# Nanobody substitutions against an HPr domain-containing protein

A glutamate on a helix, with hydrophobic side chains beside it, marks the site considered here. The target is an HPr domain-containing protein from Desulfobulbaceae bacterium A2, possibly one domain of the full protein, and the binder is a 125-residue nanobody. Every structure and outcome below is a computed prediction, not a measurement.

Target sequence: MREERCLTVCNARGVHCRVATCLKEIADAYPGTISLVTGDQEACCDSVLAVLGLGLERGVQVTVRAEGADVSKVLDAVSTLLAMEQDP

Starting nanobody: QVQLVESGGGVVQPGRSLRLSCAASGSTSSISTMGWYRQAPGKQRELVASIIVATGYTNYADSVKGRFTISRDNSKNTMYLQMNSLKPEDTAVYYCYADTFVEEGGIVVGTYKYWGQGTQVTVSS

Predicted structure:
């Protein structure tokens, strides 16, 4: 199963190291794949460096792509993380 | 910096339930993930269940899905593992763990894992 969501980055410092580390934790726990897409760039969430390379700042919209089982559950987790205004 | 205290292990008959607890203290605001590993005699330590603190996202080993439930009480920094429908193959030492953020110069550079001392669970007929 494959699903996408368009999410807004709400952390005051964007998707910086602490947020990217939490994304990696979700990706490592998820048996399928999770990626972030912005424009024509895509980063696998299991790579902190790739995610940081997207340069996602506060207020930016990003598409989250998930493929595998329980896609709604994992997309809910990513949505919760990106919606946090304070560091996780 | 983080201390983990486990409880709730014991000896039970197949088909019964146990609830494990893990209380975290110290630098608990640095905890990113908590969970349980287990190790049976002669086997490698294996992940049983985990919960990501910021999101509540849970993960389970296939062997325990539908029987075990991990949860966390944020107000007490305590994590639980409810183990239902126990089988002899669940016999193991269960270890609580916590992953914590590692920062250098105010930047997260990785995680560090803390372990509890382990609690024995024995399922025997």

Numbering is sequential along each chain, with no antibody scheme applied. The glutamate, target E25, initially hydrogen-bonds with S32 and T33 in the binder's CDR1. CDR2 covers neighbouring helical residues, including target I26, A29, K73 and A77, while CDR3 reaches target C17, R18 and T21. Each round alters the incumbent, the best design so far, and is compared with it. All substitutions are in the binder.

## Round 1: Y57L

Y57L in CDR2 is predicted to be severely damaging and is dropped. The tyrosine lies against target A29, K73, V74 and A77, whereas the leucine variant has no reliable modelled placement. A broad ring probably spans this patch better than a shorter, branched chain.

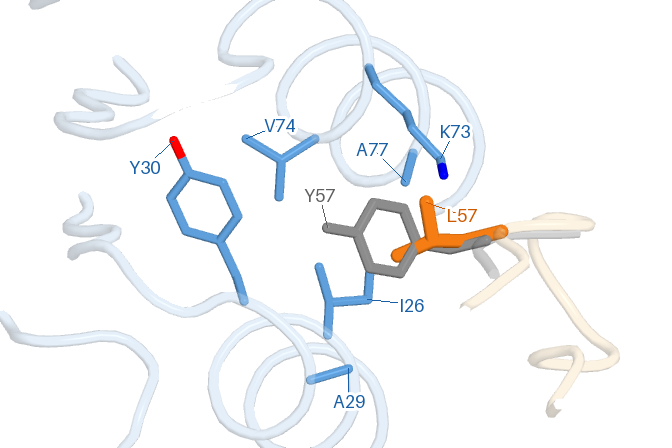
Y57L near target A29, K73, V74 and A77, with the old side chain gray, the new one orange and target residues blue. These views use one predicted model apiece and draw its polar contacts as dashes; the text goes by what most predictions agree on, which may be fewer bonds.

## Round 2: T33S

With T33S in CDR1, predicted affinity is higher, and the variant becomes the incumbent. Serine keeps the hydrogen bond to target E25, and binder N59 gains one to the backbone of target A29. Removing the methyl group may let the loops settle more favorably.

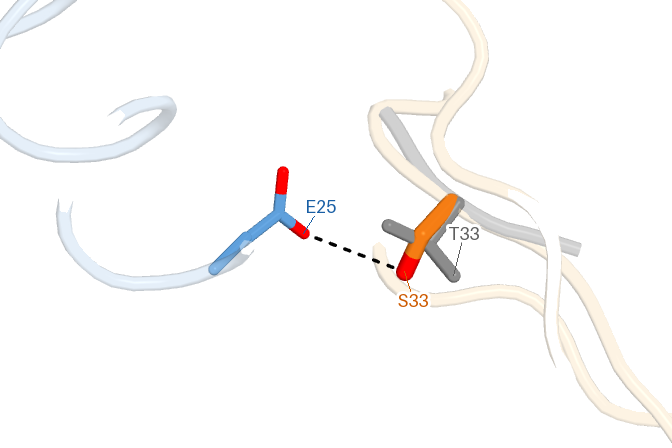
T33S beside target E25.

## Round 3: N59F

N59F in CDR2 is expected to give a much weaker binder and is rejected. Phenylalanine still touches target A29 but cannot hydrogen-bond to its backbone. The lost bond and added bulk may both contribute.

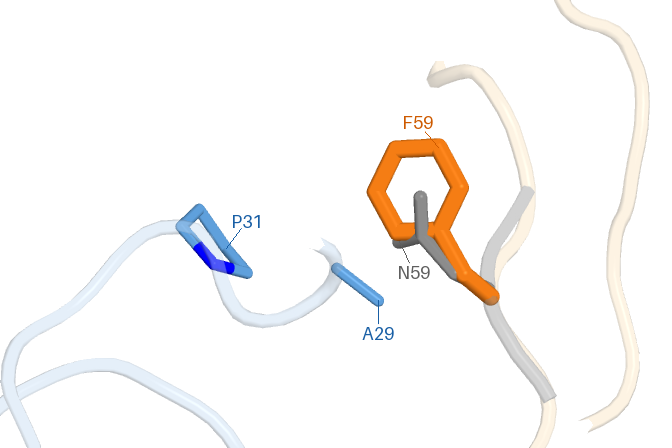
N59F with target A29 and P31.

## Round 4: V108T

V108T in CDR3 is predicted to improve binding and joins T33S in the incumbent. Threonine, similar in shape to valine, preserves contact with target C17, R18 and T21 and adds a hydrogen bond to R18. A hydroxyl plausibly suits this partly polar surface. Elsewhere, binder T55 reaches target T80, while binder F101 loses target C22.

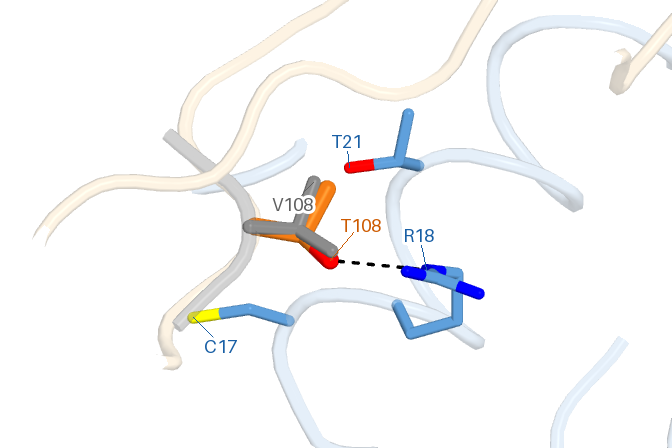
V108T with target C17, R18 and T21.

## Round 5: T55Y

Predicted affinity is far lower with T55Y in CDR2, which is discarded. Threonine rests against target A77, T80 and L81. With tyrosine, the nanobody docks differently and the ring meets target K73, V74 and A77, suggesting that the original space is too small for it.

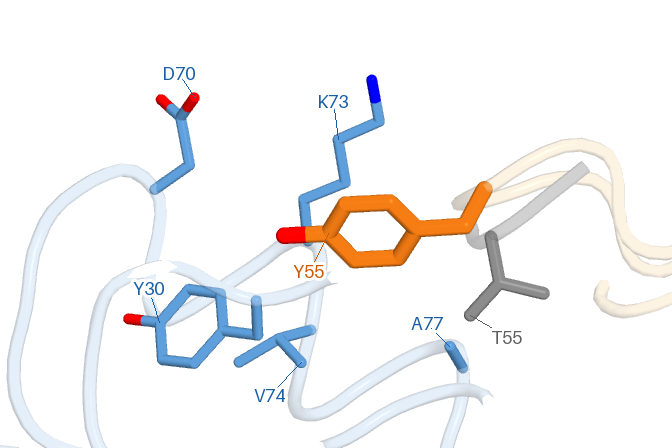
T55Y near target K73, V74 and A77, with the old binder superimposed on the new pose.

## Round 6: S33E+T55F+N59H

S33E+T55F+N59H, spanning CDR1 and CDR2, is predicted to be very harmful, and the incumbent stands. E33 replaces a hydrogen bond to target E25 with a nearby negative charge. F55 adds target I26 to the threonine's contacts, and H59 keeps the bond to the target A29 backbone.

Binder A54 loses target M84, binder Y57 loses target A29, and binder T108 no longer bonds to target R18. Repulsion and crowding are both plausible, but the substitutions cannot be judged separately.

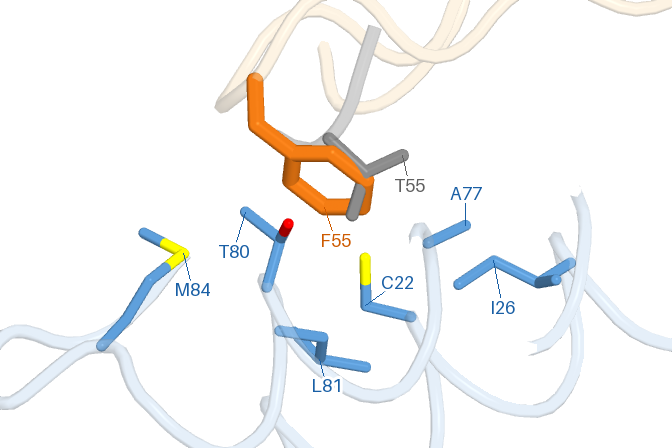
T55F with target I26, A77, T80 and L81.

## Round 7: T55R

T55R is predicted to impair binding severely and is not kept. The model cannot place this variant with confidence. A long, charged side chain seems ill suited to the largely nonpolar space that threonine occupies by target A77, T80 and L81.

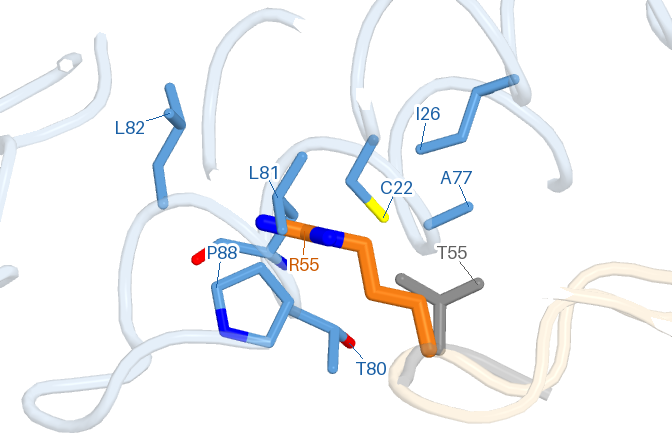
T55R near target A77, T80 and L81, with the variant superimposed on the earlier design's pose.

## Round 8: Y57Q

The Y57Q variant is expected to be a far weaker binder and is set aside. Glutamine touches target I26 and A77 but gives up A29, K73 and V74. Its flexible, polar side chain apparently cannot replace the ring's flat surface.

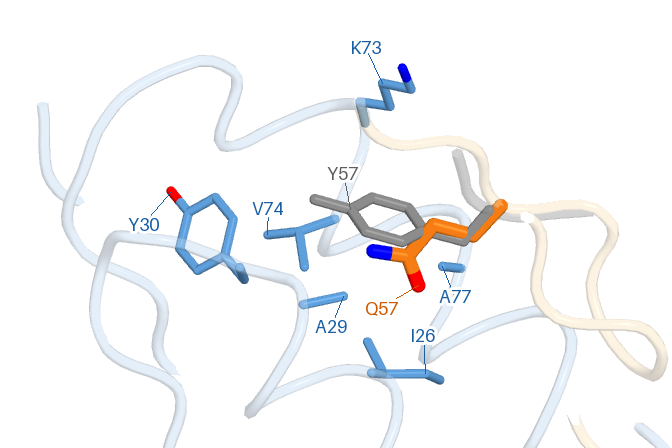
Y57Q among target I26, A29, K73, V74 and A77.

## Round 9: S33Y

S33Y lowers predicted affinity sharply, so serine stays. The hydrogen bond to target E25 disappears, and the binder adopts another pose with the tyrosine against target T80 and M84. Tyrosine has a hydroxyl too, but probably holds it too far from the backbone to serve here.

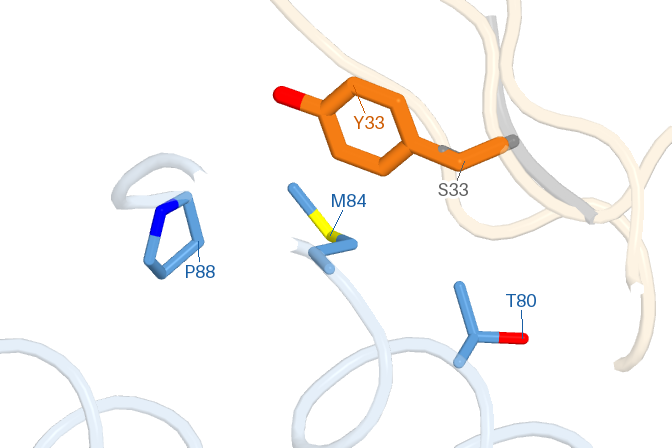
S33Y near target T80, M84 and P88, with the old binder superimposed on the new pose.

## Round 10: G110N

G110N in CDR3 is predicted to be harmful and is dropped. Glycine only grazes target T21, and asparagine makes no consistent target contact. The contacts do not explain the result, although the loop may need glycine's backbone freedom.

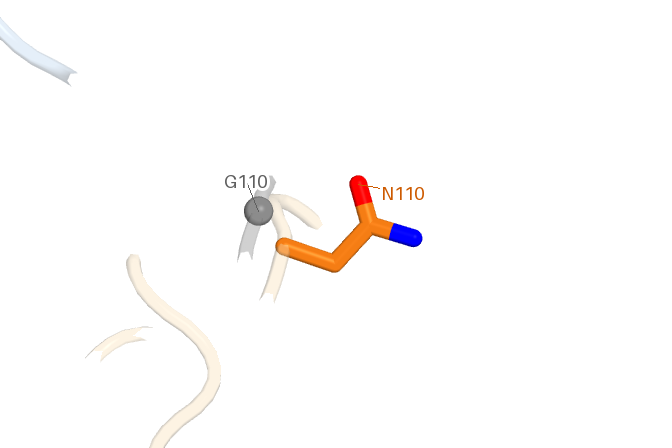
G110N, with no target residue near enough to be drawn.

## Round 11: Y57L

Y57L, now on the T33S+V108T background, is again predicted to impair binding, though less severely, and is rejected. Leucine contacts target I26, K73 and A77 but misses A29 and V74. As with glutamine, incomplete coverage of the tyrosine's patch is the likely cost.

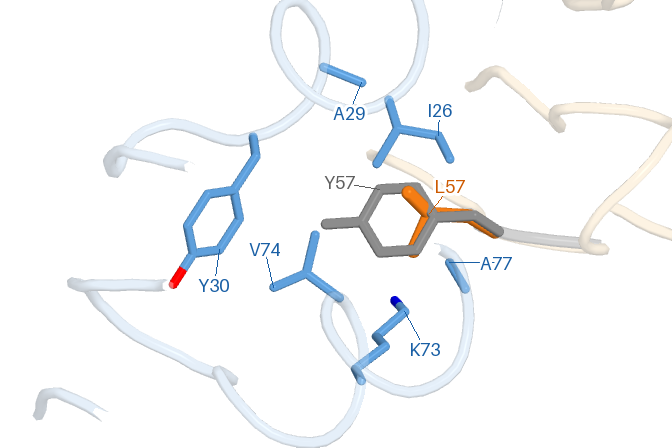
Y57L among target I26, A29, K73, V74 and A77.

## Round 12: T58V+E103K+I107L

Predicted affinity is lower for T58V+E103K+I107L, and none of the three is retained. In CDR2, V58 keeps the backbone hydrogen bond to target K73 but lacks the hydroxyl for the side-chain bond. In CDR3, K103 puts a positive charge beside target R18 where there was a salt bridge, and L107 loses consistent contact with target C17. Any of these could contribute.

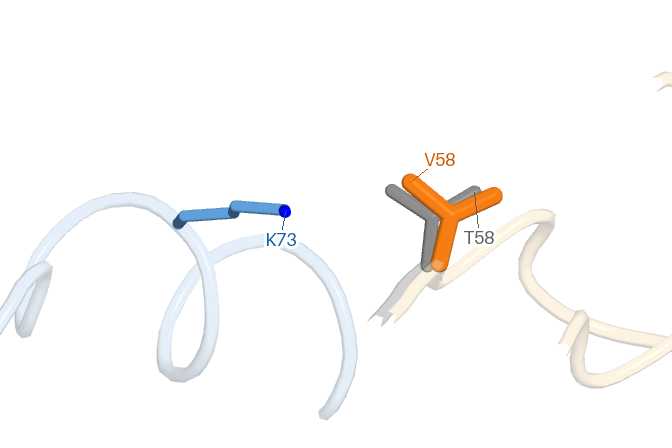
T58V beside target K73.

## Round 13: N59L

N59L is predicted to be damaging, so asparagine remains. Leucine contacts target A29 without bonding to its backbone. Since leucine is close to asparagine in size, this points to a role for the polar group, with phenylalanine's bulk perhaps explaining its heavier penalty.

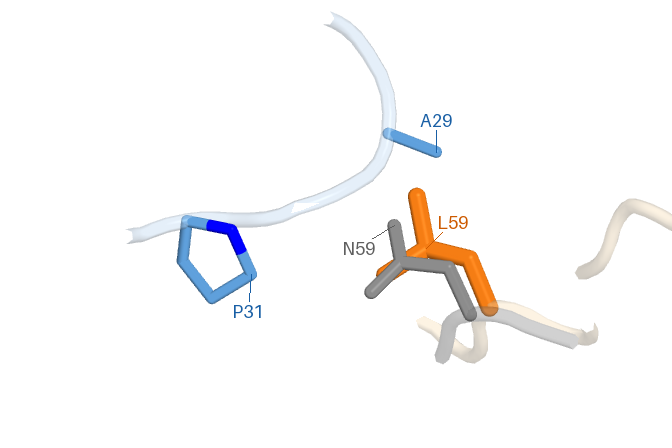
N59L with target A29 and P31.

## Round 14: I107V

I107V in CDR3 is predicted to be tolerated, with essentially no change, and the incumbent keeps isoleucine. Both residues touch target C17, so isoleucine's extra carbon appears dispensable.

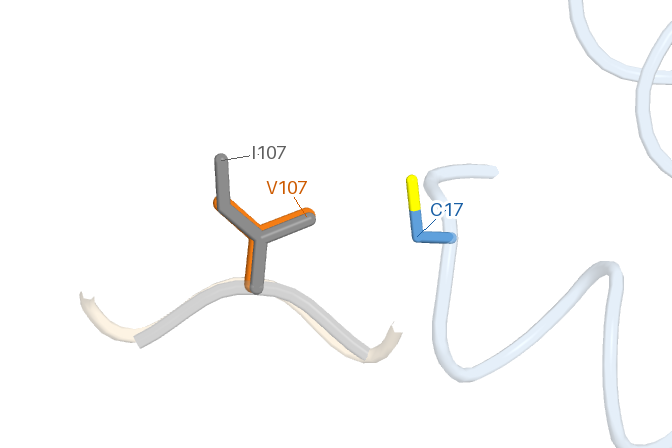
I107V beside target C17.

## Round 15: S50Y+F101S+T108A

S50Y+F101S+T108A is expected to yield a much weaker binder and is discarded. No dependable pose emerges. In CDR2, a large ring replaces a serine that only brushed target A29. In CDR3, F101S removes the ring lying against target R18 and T21, and T108A trims a side chain that touched both of these and C17 while bonding to R18. Lost surface and added bulk cannot be disentangled here.

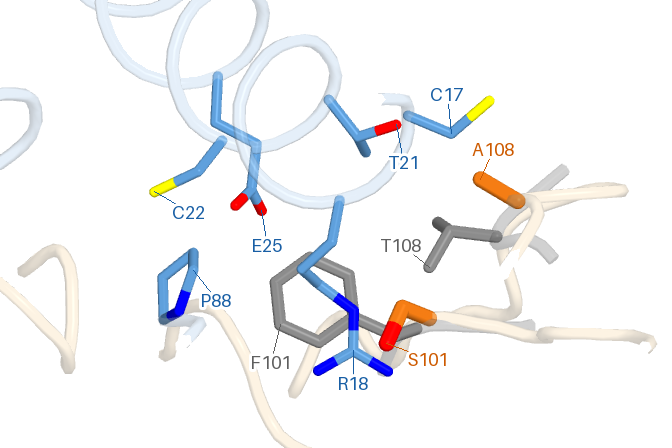
T108A and F101S near target C17, R18 and T21, with the variant superimposed on the earlier design's pose.

## Round 16: I52V+T55V+T108I

I52V+T55V+T108I is predicted to impair binding and is not adopted. In CDR2, the smaller V52 still touches target E25 and I26, while V55 gains I26, keeps T80 and L81, and loses A77. In CDR3, I108 loses target T21 and the hydrogen bond to R18. Binder Y57 also gains target I26, and binder I107 leaves target C17. A poorer CDR3 fit is one possible cause, but no substitution is isolated.

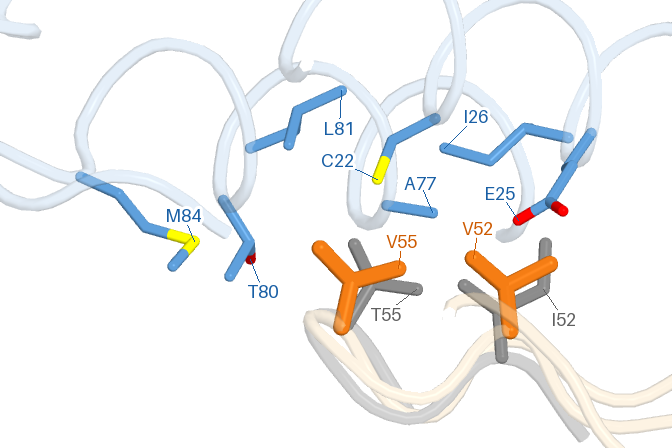
T55V and I52V near target E25, I26, A77, T80 and L81.

## Round 17: S33N

S33N is predicted to be harmless but no better, and serine is kept. Asparagine preserves the hydrogen bond to target E25. The position appears to accept more than one small, neutral donor.

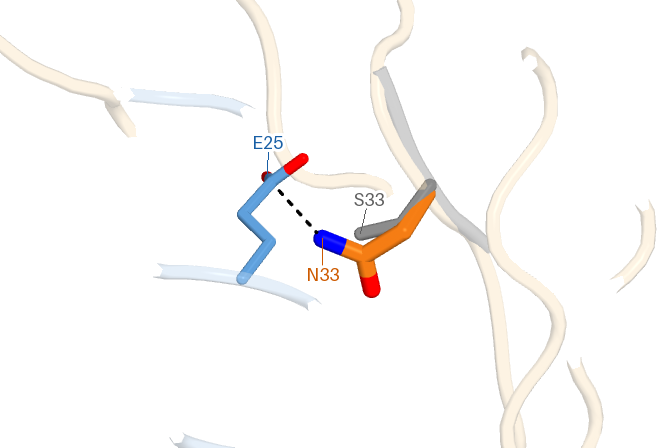
S33N beside target E25.

## Round 18: T55V+D99N+T111V

T55V+D99N+T111V is predicted to be advantageous and becomes the incumbent. In CDR2, V55 adds target I26 while keeping A77, T80 and L81. In CDR3, D99 held a negative charge near target E25, whereas N99 lies against that glutamate and hydrogen-bonds to it. V111, like the threonine before it, only skims target T21 and E25.

Relief of repulsion and a better hydrophobic fit are reasonable explanations, but neither is tested alone, and T55V also appeared in the unfavorable round 16. Binder T108 loses its hydrogen bond to target R18, so that bond seems not to be essential.

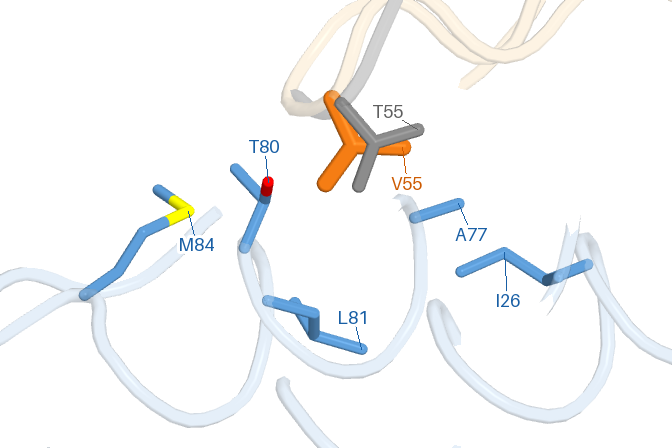
T55V with target I26, A77, T80 and L81.

## The final design

The best design overall carries T33S+T55V+D99N+V108T+T111V. It is expected to be a much stronger binder than the starting nanobody, and its interface is modelled with confidence.

Final nanobody: QVQLVESGGGVVQPGRSLRLSCAASGSTSSISSMGWYRQAPGKQRELVASIIVAVGYTNYADSVKGRFTISRDNSKNTMYLQMNSLKPEDTAVYYCYANTFVEEGGITVGVYKYWGQGTQVTVSS

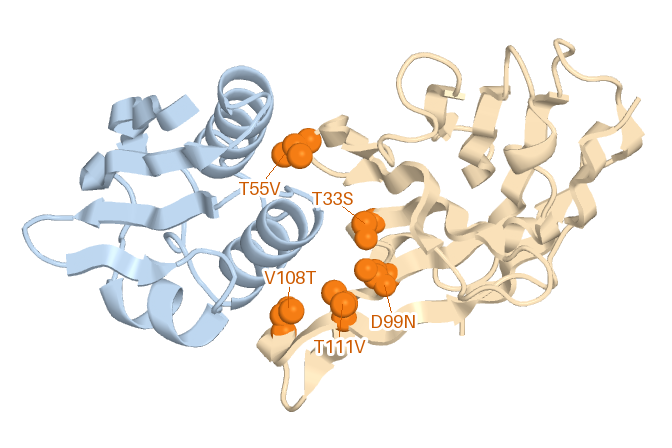
The final complex, with the target pale blue, the binder pale orange and side chains that differ from the start as orange spheres.

## What the target wants

Around target E25, the predictions favor small, neutral hydrogen-bond donors: serine at binder 32, serine or asparagine at 33, and asparagine at 99. Tyrosine at 33 is disfavored. Acidic residues here are probably best avoided too, though that evidence comes from combined substitutions.

On the neighbouring helical surface, the predictions favor tyrosine at binder 57 over leucine or glutamine, covering target A29, K73, V74 and A77. Binder 55 suits a compact threonine or valine, with tyrosine and arginine strongly disfavored. Binder 59 prefers a polar side chain that can bond to the target A29 backbone over leucine or phenylalanine. The final model also retains binder I52 against target E25 and I26, binder A54 against target M84 and P88, and binder T58 bonded to target K73.

Near target C17, R18 and T21, the predictions favor threonine over valine at binder 108, accept isoleucine or valine at 107, and prefer glycine to asparagine at 110. The ring of binder F101 and the salt bridge from binder E103 to target R18 appear worth preserving, although each was altered only alongside other substitutions.